# Recognition of an HxlR-family regulator by a helical minibinder

The site on this HxlR-family transcriptional regulator from Pseudomonadota posed a mixed chemical problem. Aromatic and aliphatic side chains lay among lysines, glutamates and an arginine, so a binder had to cover nonpolar surface while leaving charged groups either hydrated or paired.

Target sequence: MRWNELEKECCSIARITSIIGDRWTLLIVRECFLGVTRFDAFEERLGISKRILTERLQKLVENFILVKVPYQQHPLRLEYQLTSKGRELYPILRTMQHWGDKHLSGKAGRPSVVVHSCGRPSDPLVLCSECGEPLDGQHSHAFKGPGGQKNRHLPPLPAGISLKGTVADVKRGRRSAVDS

Starting 72-residue minibinder: MAELMQQFSDYEEILEILQEPLKFTQQNSDEDDEEGQAFIEELKELIATAKEKKEEVKEAMEMEMAMEMAQQ

Computed backbone of the complex, before any changes:
């Protein structure tokens, strides 16, 4: 079973896993957020083989997470840049980092600190878009969505619950549930 | 709908970003430049794919709007 079978699943987690679910791809994306754009720099910083790096970068380009941009012509030399779609992975990466800092740090503490433009060390908070409470698996229940009607493992969405008007479309600082 | 609008905007940006590399490489590569010609072909394929994906999103947006109006 391979990524095209995973892509056919009516599951957004399975779909994103087909793109970033190997041990290298998220680390490559992390380097992009640290400003790395050149193939040789990715290779050196990650210790990844050229063959694997080529495959992972191409997959990111084919999924429009990265674009290749020439910076020299004779010979042609390319650098990799994040798209807006790719930049949306940042909060996901930070949430993984936060979990790792919390549960996997050694005696010396977290390996790195991220300082936000507000001047403070910052950690992500993941909140319900509708009420502002922290997301908690014991207080969340999954149902079929419009794209998942063939999913045999989820119950139908109750008739009184509307998908219309959710705050999932967040443009730069605008959130209806937490705008106070 | 908000998810579809974001996808549409992403593909618009992708198509915009891809224009400059394509134009630049076409202007600076001749037929004997195998690397340049291969890159041109790659860019054309990515542009075609992005256009197709954008059209699919547009159709999904139109379908959702039509269903919302049918419920009024």
């Amino acid at each position: 079973m391979r990524w095209n079978e995973l892509e056919k699943e009516c599951c957004s987690i399975a779909r994103i896993t087909s793109i970033i679910g190997d041990r290298w791809t998220l680390l490559i994306v992390r380097e992009c957020f640290l400003g790395v754009t050149r193939f040789d720099a990715f290779e050196e910083r990650l210790g990844i083989s050229k063959r694997i790096l080529t495959e992972r970068l191409q997959k990111l380009v084919e999924n429009f997470i990265l674009v290749k941009v020439p910076y020299q012509q004779h010979p042609l030399r390319l650098e990799y840049q994040l798209t807006s779609k790719g930049r949306e992975l940042y909060p996901i990466l930070r949430t993984m980092q936060h979990w790792g800092d919390k549960h996997l740090s050694g005696k010396a503490g977290r390996p790195s600190v991220v300082v936000h433009s507000c001047g403070r060390p910052s950690d992500p908070l993941v909140l319900c878009s509708e009420c502002g409470e922290p997301l908690d698996g014991q207080h969340s229940h999954a149902f079929k969505g419009p794209g998942g009607q063939k999913n045999r493992h989820l119950p139908p969405l109750p008739a009184g619950i509307s998908l219309k008007g959710t705050v999932a479309d967040v443009k730069r600082g605008r959130r209806s549930a937490v705008d106070s | 709908m908000a998810e579809l609008m974001q996808q549409f905007s992403d593909y618009e940006e992708i198509l915009e970003i891809l224009q400059e590399p394509l134009k630049f490489t076409q202007q600076n590569s001749d037929e004997d430049d195998e690397e340049g010609q291969a890159f041109i072909e790659e860019l054309k394929e990515l542009i075609a794919t992005a256009k197709e994906k954008k059209e699919e999103v547009k159709e999904a947006m139109e379908m959702e709007m039509a269903m919302e109006m049918a419920q009024q």

All structures and binding effects described here were predicted by computation, and none was measured.

## 1. Pro21Thr, Thr25Leu and Thr49Ile

In the binder's first helix, Pro21 rested on target Pro70, and Thr25 grazed target Pro70 and Gln73. In its second helix, Thr49 lay against target Phe64.

The variant was expected to bind more strongly than the start and became the best design so far. Thr21 and Ile49 kept their predecessors' partners, while Leu25 brushed target Pro70 and Leu76. Binder Tyr11 and Glu42 gained hydrogen bonds to target Lys85 and Gln58, respectively, although Gln6 lost its bond to target Glu88. Removing a helical proline and offering Phe64 more hydrocarbon may both have helped.

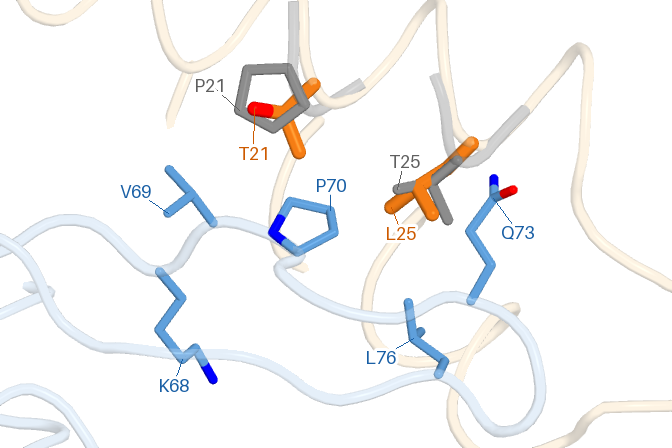
Pro21Thr and Thr25Leu near target Pro70, Gln73 and Leu76, with old side chains gray, new ones orange and target residues blue. Throughout, dashed lines are the polar contacts of just the one model drawn; only those that persist from model to model count as bonds in the text.

## 2. Glu3Tyr, Leu46Asn and Glu52Lys

Binder Leu46 leaned on target Phe64, Glu3 skimmed target Val167, and Glu52 had no lasting partner. Expected affinity was about the same, and the replacements were not kept. Asn46 only grazed target Val61 and Phe64, and neither Tyr3 nor Lys52 engaged the target. Binder Lys53 now lay against Phe64, perhaps compensating for the missing leucine.

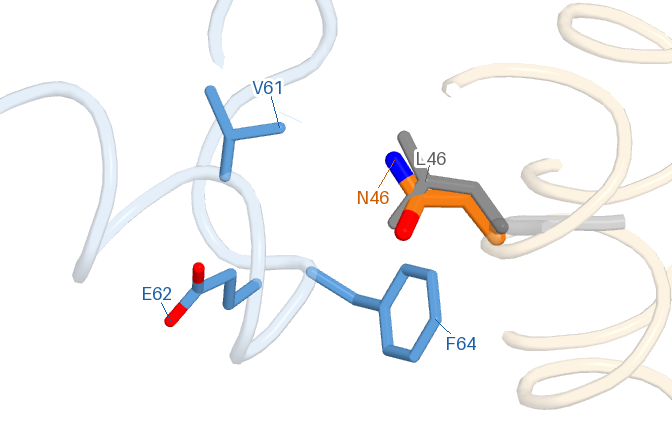
Leu46Asn beside target Val61, Glu62 and Phe64.

## 3. Asp10Pro, Leu25Asp and Asp33Ser

Binder Asp10 sat against target Ser84 and Lys85, near the like charge of Glu88. Binder Leu25 and the loop residue Asp33 lightly touched target Leu76.

These replacements were expected to reduce affinity and were dropped. The binder shifted, with Pro10 on target Lys85, Asp25 hydrogen-bonded to target Gln73 and Ser33 free. Proline lacks a backbone amide hydrogen and may have disturbed the first helix.

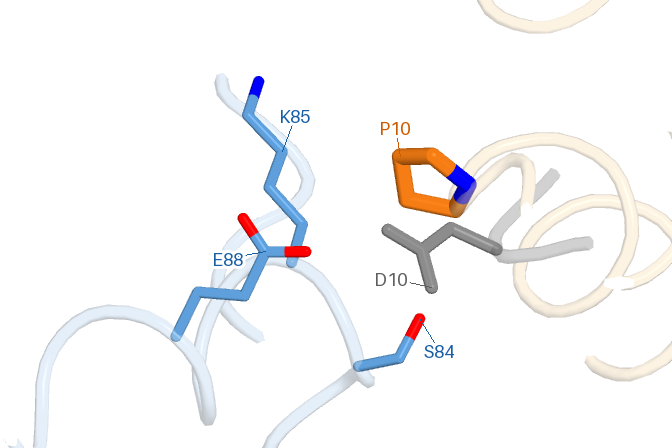
Asp10Pro beside target Ser84, Lys85 and Glu88.

## 4. Ala2Ser, Leu25Phe and Glu42Thr

Binder Glu42 formed a salt bridge with target Lys68 and a hydrogen bond to Gln58. Ala2 grazed target Ala168, and Leu25 brushed target Pro70 and Leu76.

A much weaker binder was expected, and the variant was discarded. It could not be placed reliably on the target, so its contacts were unknown. Loss of the salt bridge and crowding by the phenyl ring were both possible causes.

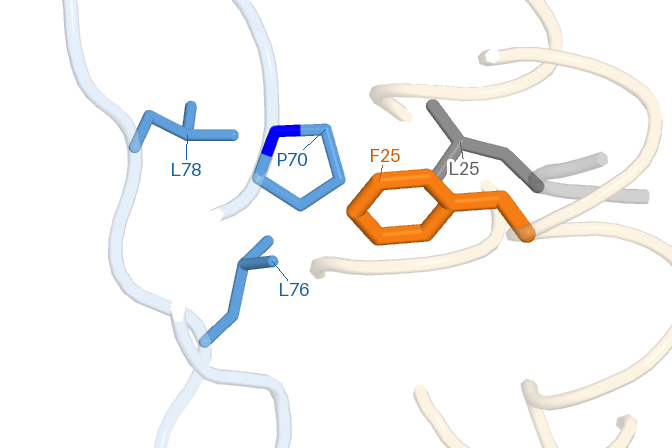
Leu25Phe with target Pro70, Leu76 and Leu78.

## 5. Asp10Leu and Glu13Gln

Binder Asp10 adjoined target Ser84 and Lys85. One helical turn along, Glu13 hydrogen-bonded to the side chain and backbone of target Ser84 and paired with Arg87.

The change was expected to reduce affinity and was not kept. Leu10 preserved the packing, but Gln13 retained only the bond to the Ser84 side chain. A neutral amide cannot form a salt bridge, which plausibly contributed to the decline.

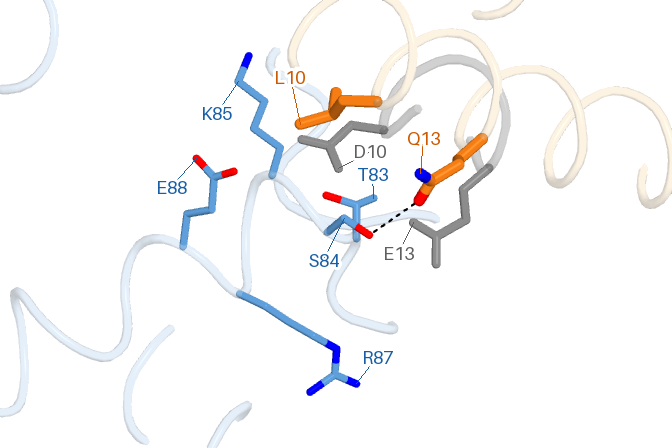
Asp10Leu and Glu13Gln facing target Ser84, Lys85 and Arg87.

## 6. Asp10Gln and Lys53Val

The carboxylate of binder Asp10 lay close to that of target Glu88, while Lys53 just reached target Phe64. The variant was expected to bind about equally well and was set aside. Gln10 hydrogen-bonded to Glu88, and Val53 made no steady contact. The binder also shifted, and its Glu13 lost the backbone bond to target Ser84, possibly offsetting the relief of repulsion.

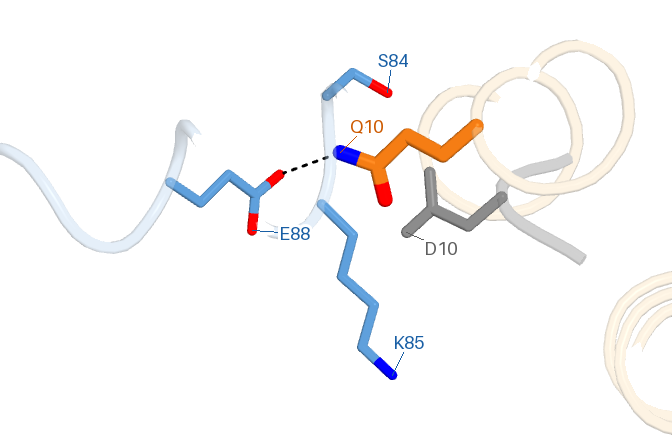
Asp10Gln near target Ser84, Lys85 and Glu88.

## 7. Glu3Asp and Phe39Glu

Phe39, in the binder's second helix, lay across target Lys68 and Leu78, whereas Glu3 only skimmed target Val167.

Together the replacements were expected to enhance affinity, and this became the best design so far. Glu39 formed a salt bridge with Lys68 while still touching Leu78, and Asp3 had no steady partner. Binder Phe24 also settled on target Pro70, and Asn28 hydrogen-bonded to target Gln73. Glutamate probably suited this spot because its methylenes could meet the leucine while its charge complemented the lysine, although it was never tested alone.

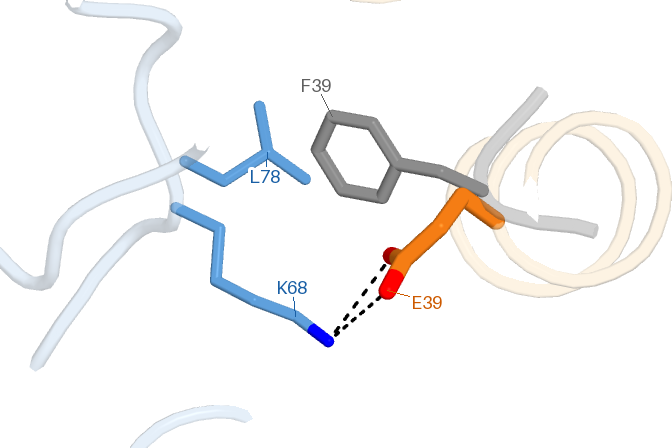
Phe39Glu beside target Lys68 and Leu78.

## 8. Glu39Asp, Leu46Ile and Glu68Asp

Binder Glu39 paired with target Lys68, Leu46 rested on target Phe64, and binder Glu68 grazed target Lys164. Though chemically conservative, the replacements were expected to reduce affinity greatly and were dropped.

Asp39, shorter by a methylene, lost the salt bridge and scarcely reached target Leu78. Ile46 added packing against target Val61 and Glu62, and Asp68 paired with Lys164. Lost reach at position 39 may have outweighed these gains, or the β-branched isoleucine may have suited the helix poorly.

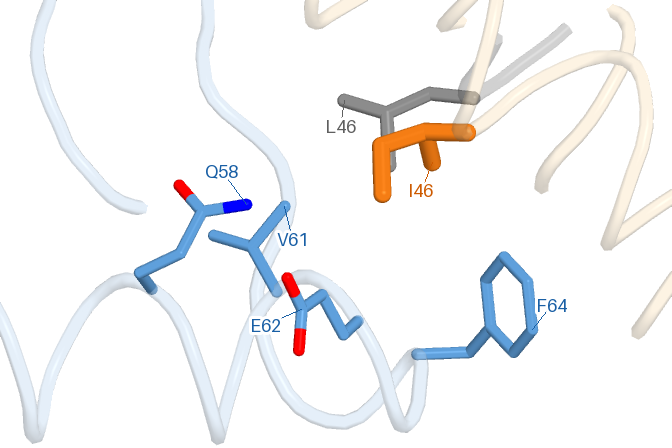
Leu46Ile among target Val61, Glu62 and Phe64.

## 9. Tyr11Phe, Ile14Leu and Ile49Leu

These binder residues clustered around target Phe64. Tyr11 also hydrogen-bonded to target Lys85, and Ile14 touched target Thr83.

The variant was expected to be a weaker binder and was not kept. The new side chains still met Phe64, but Phe11 lacked the hydroxyl for Lys85, and Leu14 traded Thr83 for target Val67. Hydrophobicity alone seemed insufficient here.

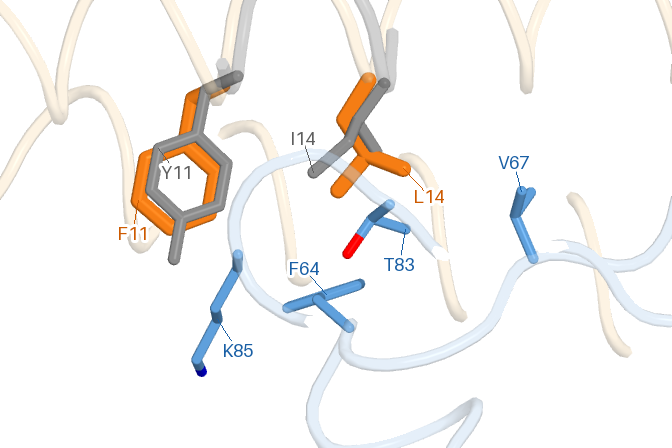
Ile14Leu and Tyr11Phe with target Phe64, Val67, Thr83 and Lys85.

## 10. Leu46Lys, Ala50Ile and Glu64Arg

Binder Leu46 and Ala50 abutted target Phe64, and binder Glu64 brushed target Lys164. Expected affinity fell sharply, and the variant was discarded. No dependable bound arrangement emerged. A charge or added bulk beside the aromatic ring could have been responsible, as could an arginine near Lys164.

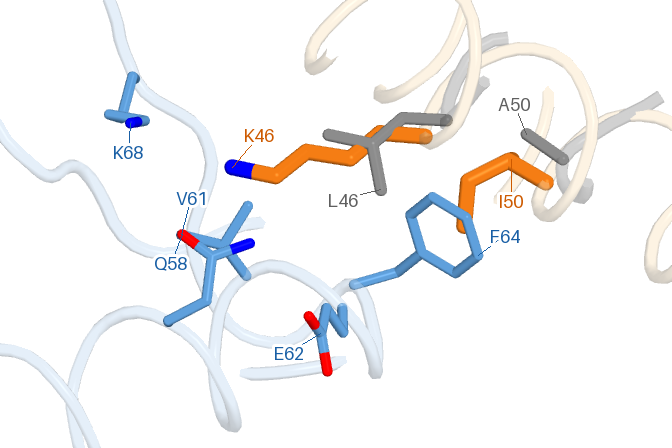
Leu46Lys and Ala50Ile, laid onto the earlier design's pose, near target Val61, Glu62 and Phe64.

## 11. Asp30Gly and Glu45Arg

Neither Asp30 in the binder's loop nor Glu45 in its second helix touched the target consistently. Affinity was expected to stay essentially unchanged, so the best design so far stood. Gly30 remained free, while Arg45 formed a salt bridge with target Glu62. Exposed ion pairs often barely repay the cost of displacing water, which may have applied here.

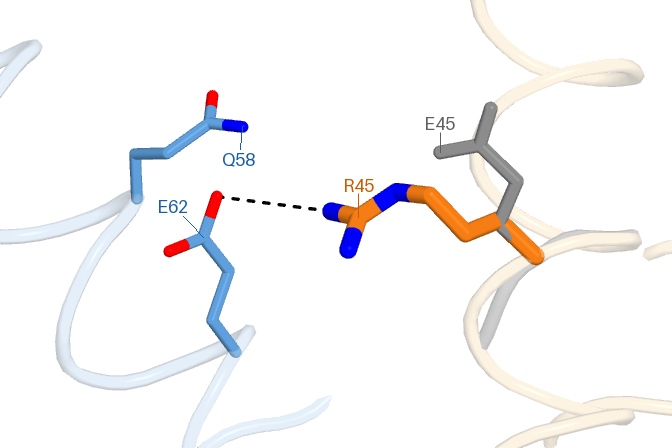
Glu45Arg near target Gln58 and Glu62.

## 12. Met1Gln, Ile14Thr and Glu42Phe

Binder Ile14 fitted against target Phe64 and Thr83, Glu42 engaged target Gln58 and Lys68, and Met1 was free.

The replacements were expected to reduce affinity and were dropped. Gln1 stayed free, Thr14 made only glancing contacts, and Phe42 exchanged the polar bonds for packing against target Val61 and Glu62. Binder Tyr11 also lost its bond to target Lys85. Looser packing at position 14 and lost polar bonds may both have mattered.

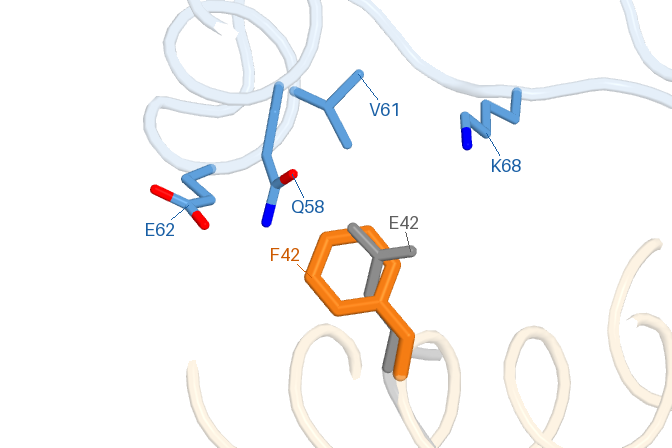
Glu42Phe among target Gln58, Val61, Glu62 and Lys68.

## 13. Glu55Gln and Glu64Ala

In the binder's second helix, Glu55 had no steady partner and Glu64 only skimmed target Lys164. The variant was expected to bind about as well and was not adopted. Neither new residue engaged the target, suggesting that the glancing contact had contributed little.

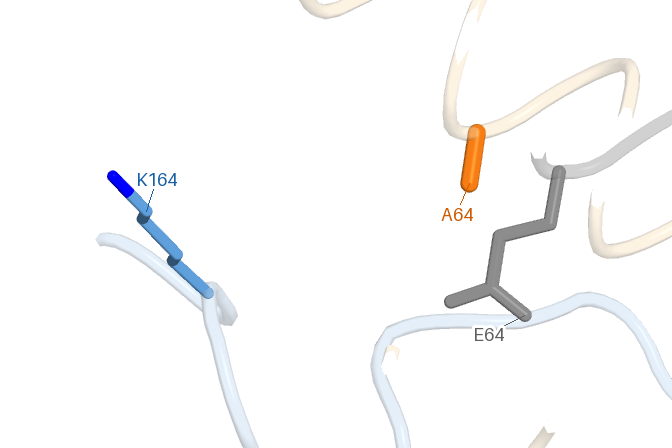
Glu64Ala near target Lys164.

## 14. Glu45Arg and Glu55Gln

Two earlier replacements were combined, both at binder glutamates without lasting target contacts. No appreciable change in affinity was expected, and neither was kept. Arg45 again paired with target Glu62 while Gln55 stayed free, supporting the inference that this salt bridge added little.

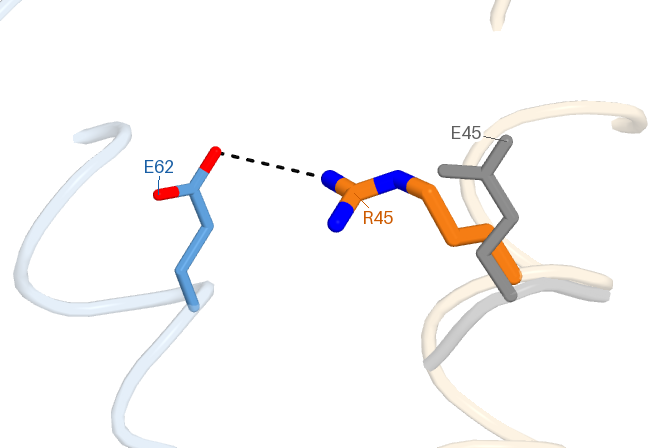
Glu45Arg beside target Glu62.

## 15. Leu25Pro, Ala50Met and Gln71Met

In the best design so far, Leu25 rested on target Leu76, Ala50 met target Phe64, and Gln71 was free. This variant was expected to be a far weaker binder and was discarded. Its position on the target was too uncertain to assign contacts. Proline may have distorted the first helix, or methionine may have crowded Phe64.

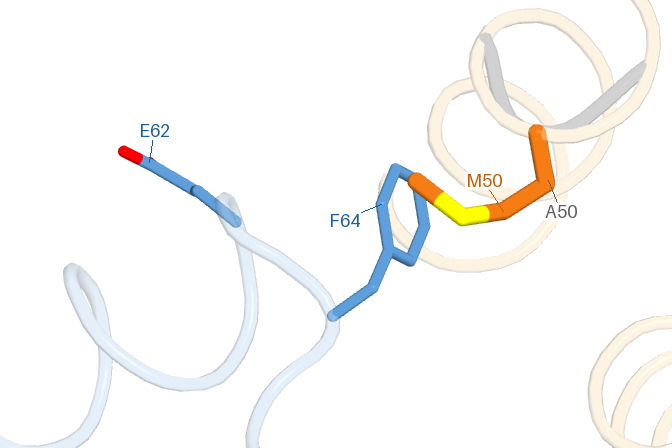
Ala50Met, laid onto the earlier design's pose, beside target Glu62 and Phe64.

## 16. Ile17Leu, Phe24Ile and Leu46Gln

Binder Ile17 touched target Val67, Phe24 covered target Pro70 and Gln73, and Leu46 met target Phe64. The replacements were expected to reduce affinity substantially and were not kept.

Ile24 retained its partners, but Leu17 and Gln46 only grazed theirs, and binder Asn28 lost hold of target Gln73. Since asparagine had been tolerated at position 46 in variant 2, loosening at several places seemed a likelier cause than loss of that leucine alone.

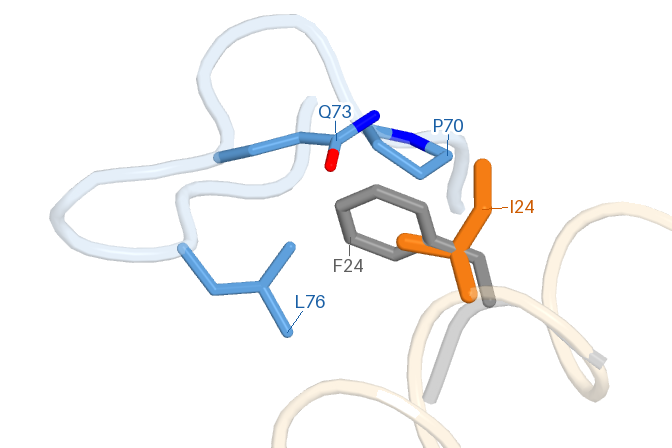
Phe24Ile near target Pro70, Gln73 and Leu76.

## The final design and the preferences of the site

Variant 7 was the best overall. It carried Glu3Asp, Pro21Thr, Thr25Leu, Phe39Glu and Thr49Ile, had a confidently predicted interface, and was expected to be a much stronger binder than the start.

Final sequence: MADLMQQFSDYEEILEILQETLKFLQQNSDEDDEEGQAEIEELKELIAIAKEKKEEVKEAMEMEMAMEMAQQ

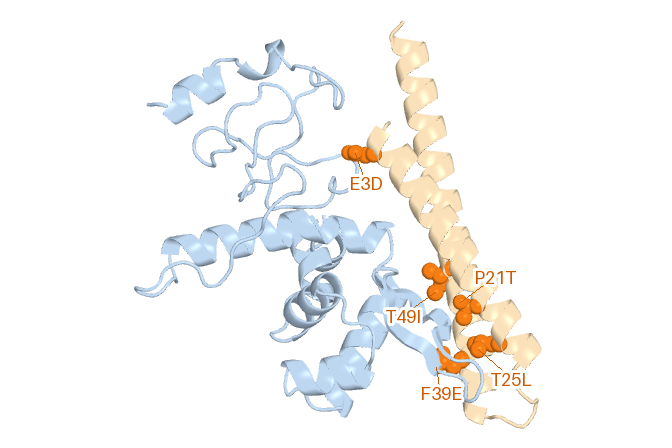
The final complex, with the target pale blue, the binder pale orange and side chains that differ from the start as orange spheres.

The predictions favored closely fitted nonpolar side chains around target Phe64 and Val67: binder Tyr11, with its hydroxyl available to target Lys85, isoleucines at 14, 17 and 49, leucines at 18 and 46, and a small alanine at 50. Binder Thr21, Phe24, Leu25 and Asn28 extended the interface over target Pro70, Gln73 and Leu76. Glutamates were favored at binder position 13, facing target Ser84 and Arg87, and at 39 and 42, facing target Lys68.

Because replacements came in groups, these individual preferences remained inferences. On that basis, the predictions argued against proline within the first helix, extra bulk at binder position 50, and shortening or neutralizing the glutamates that met the target's basic residues.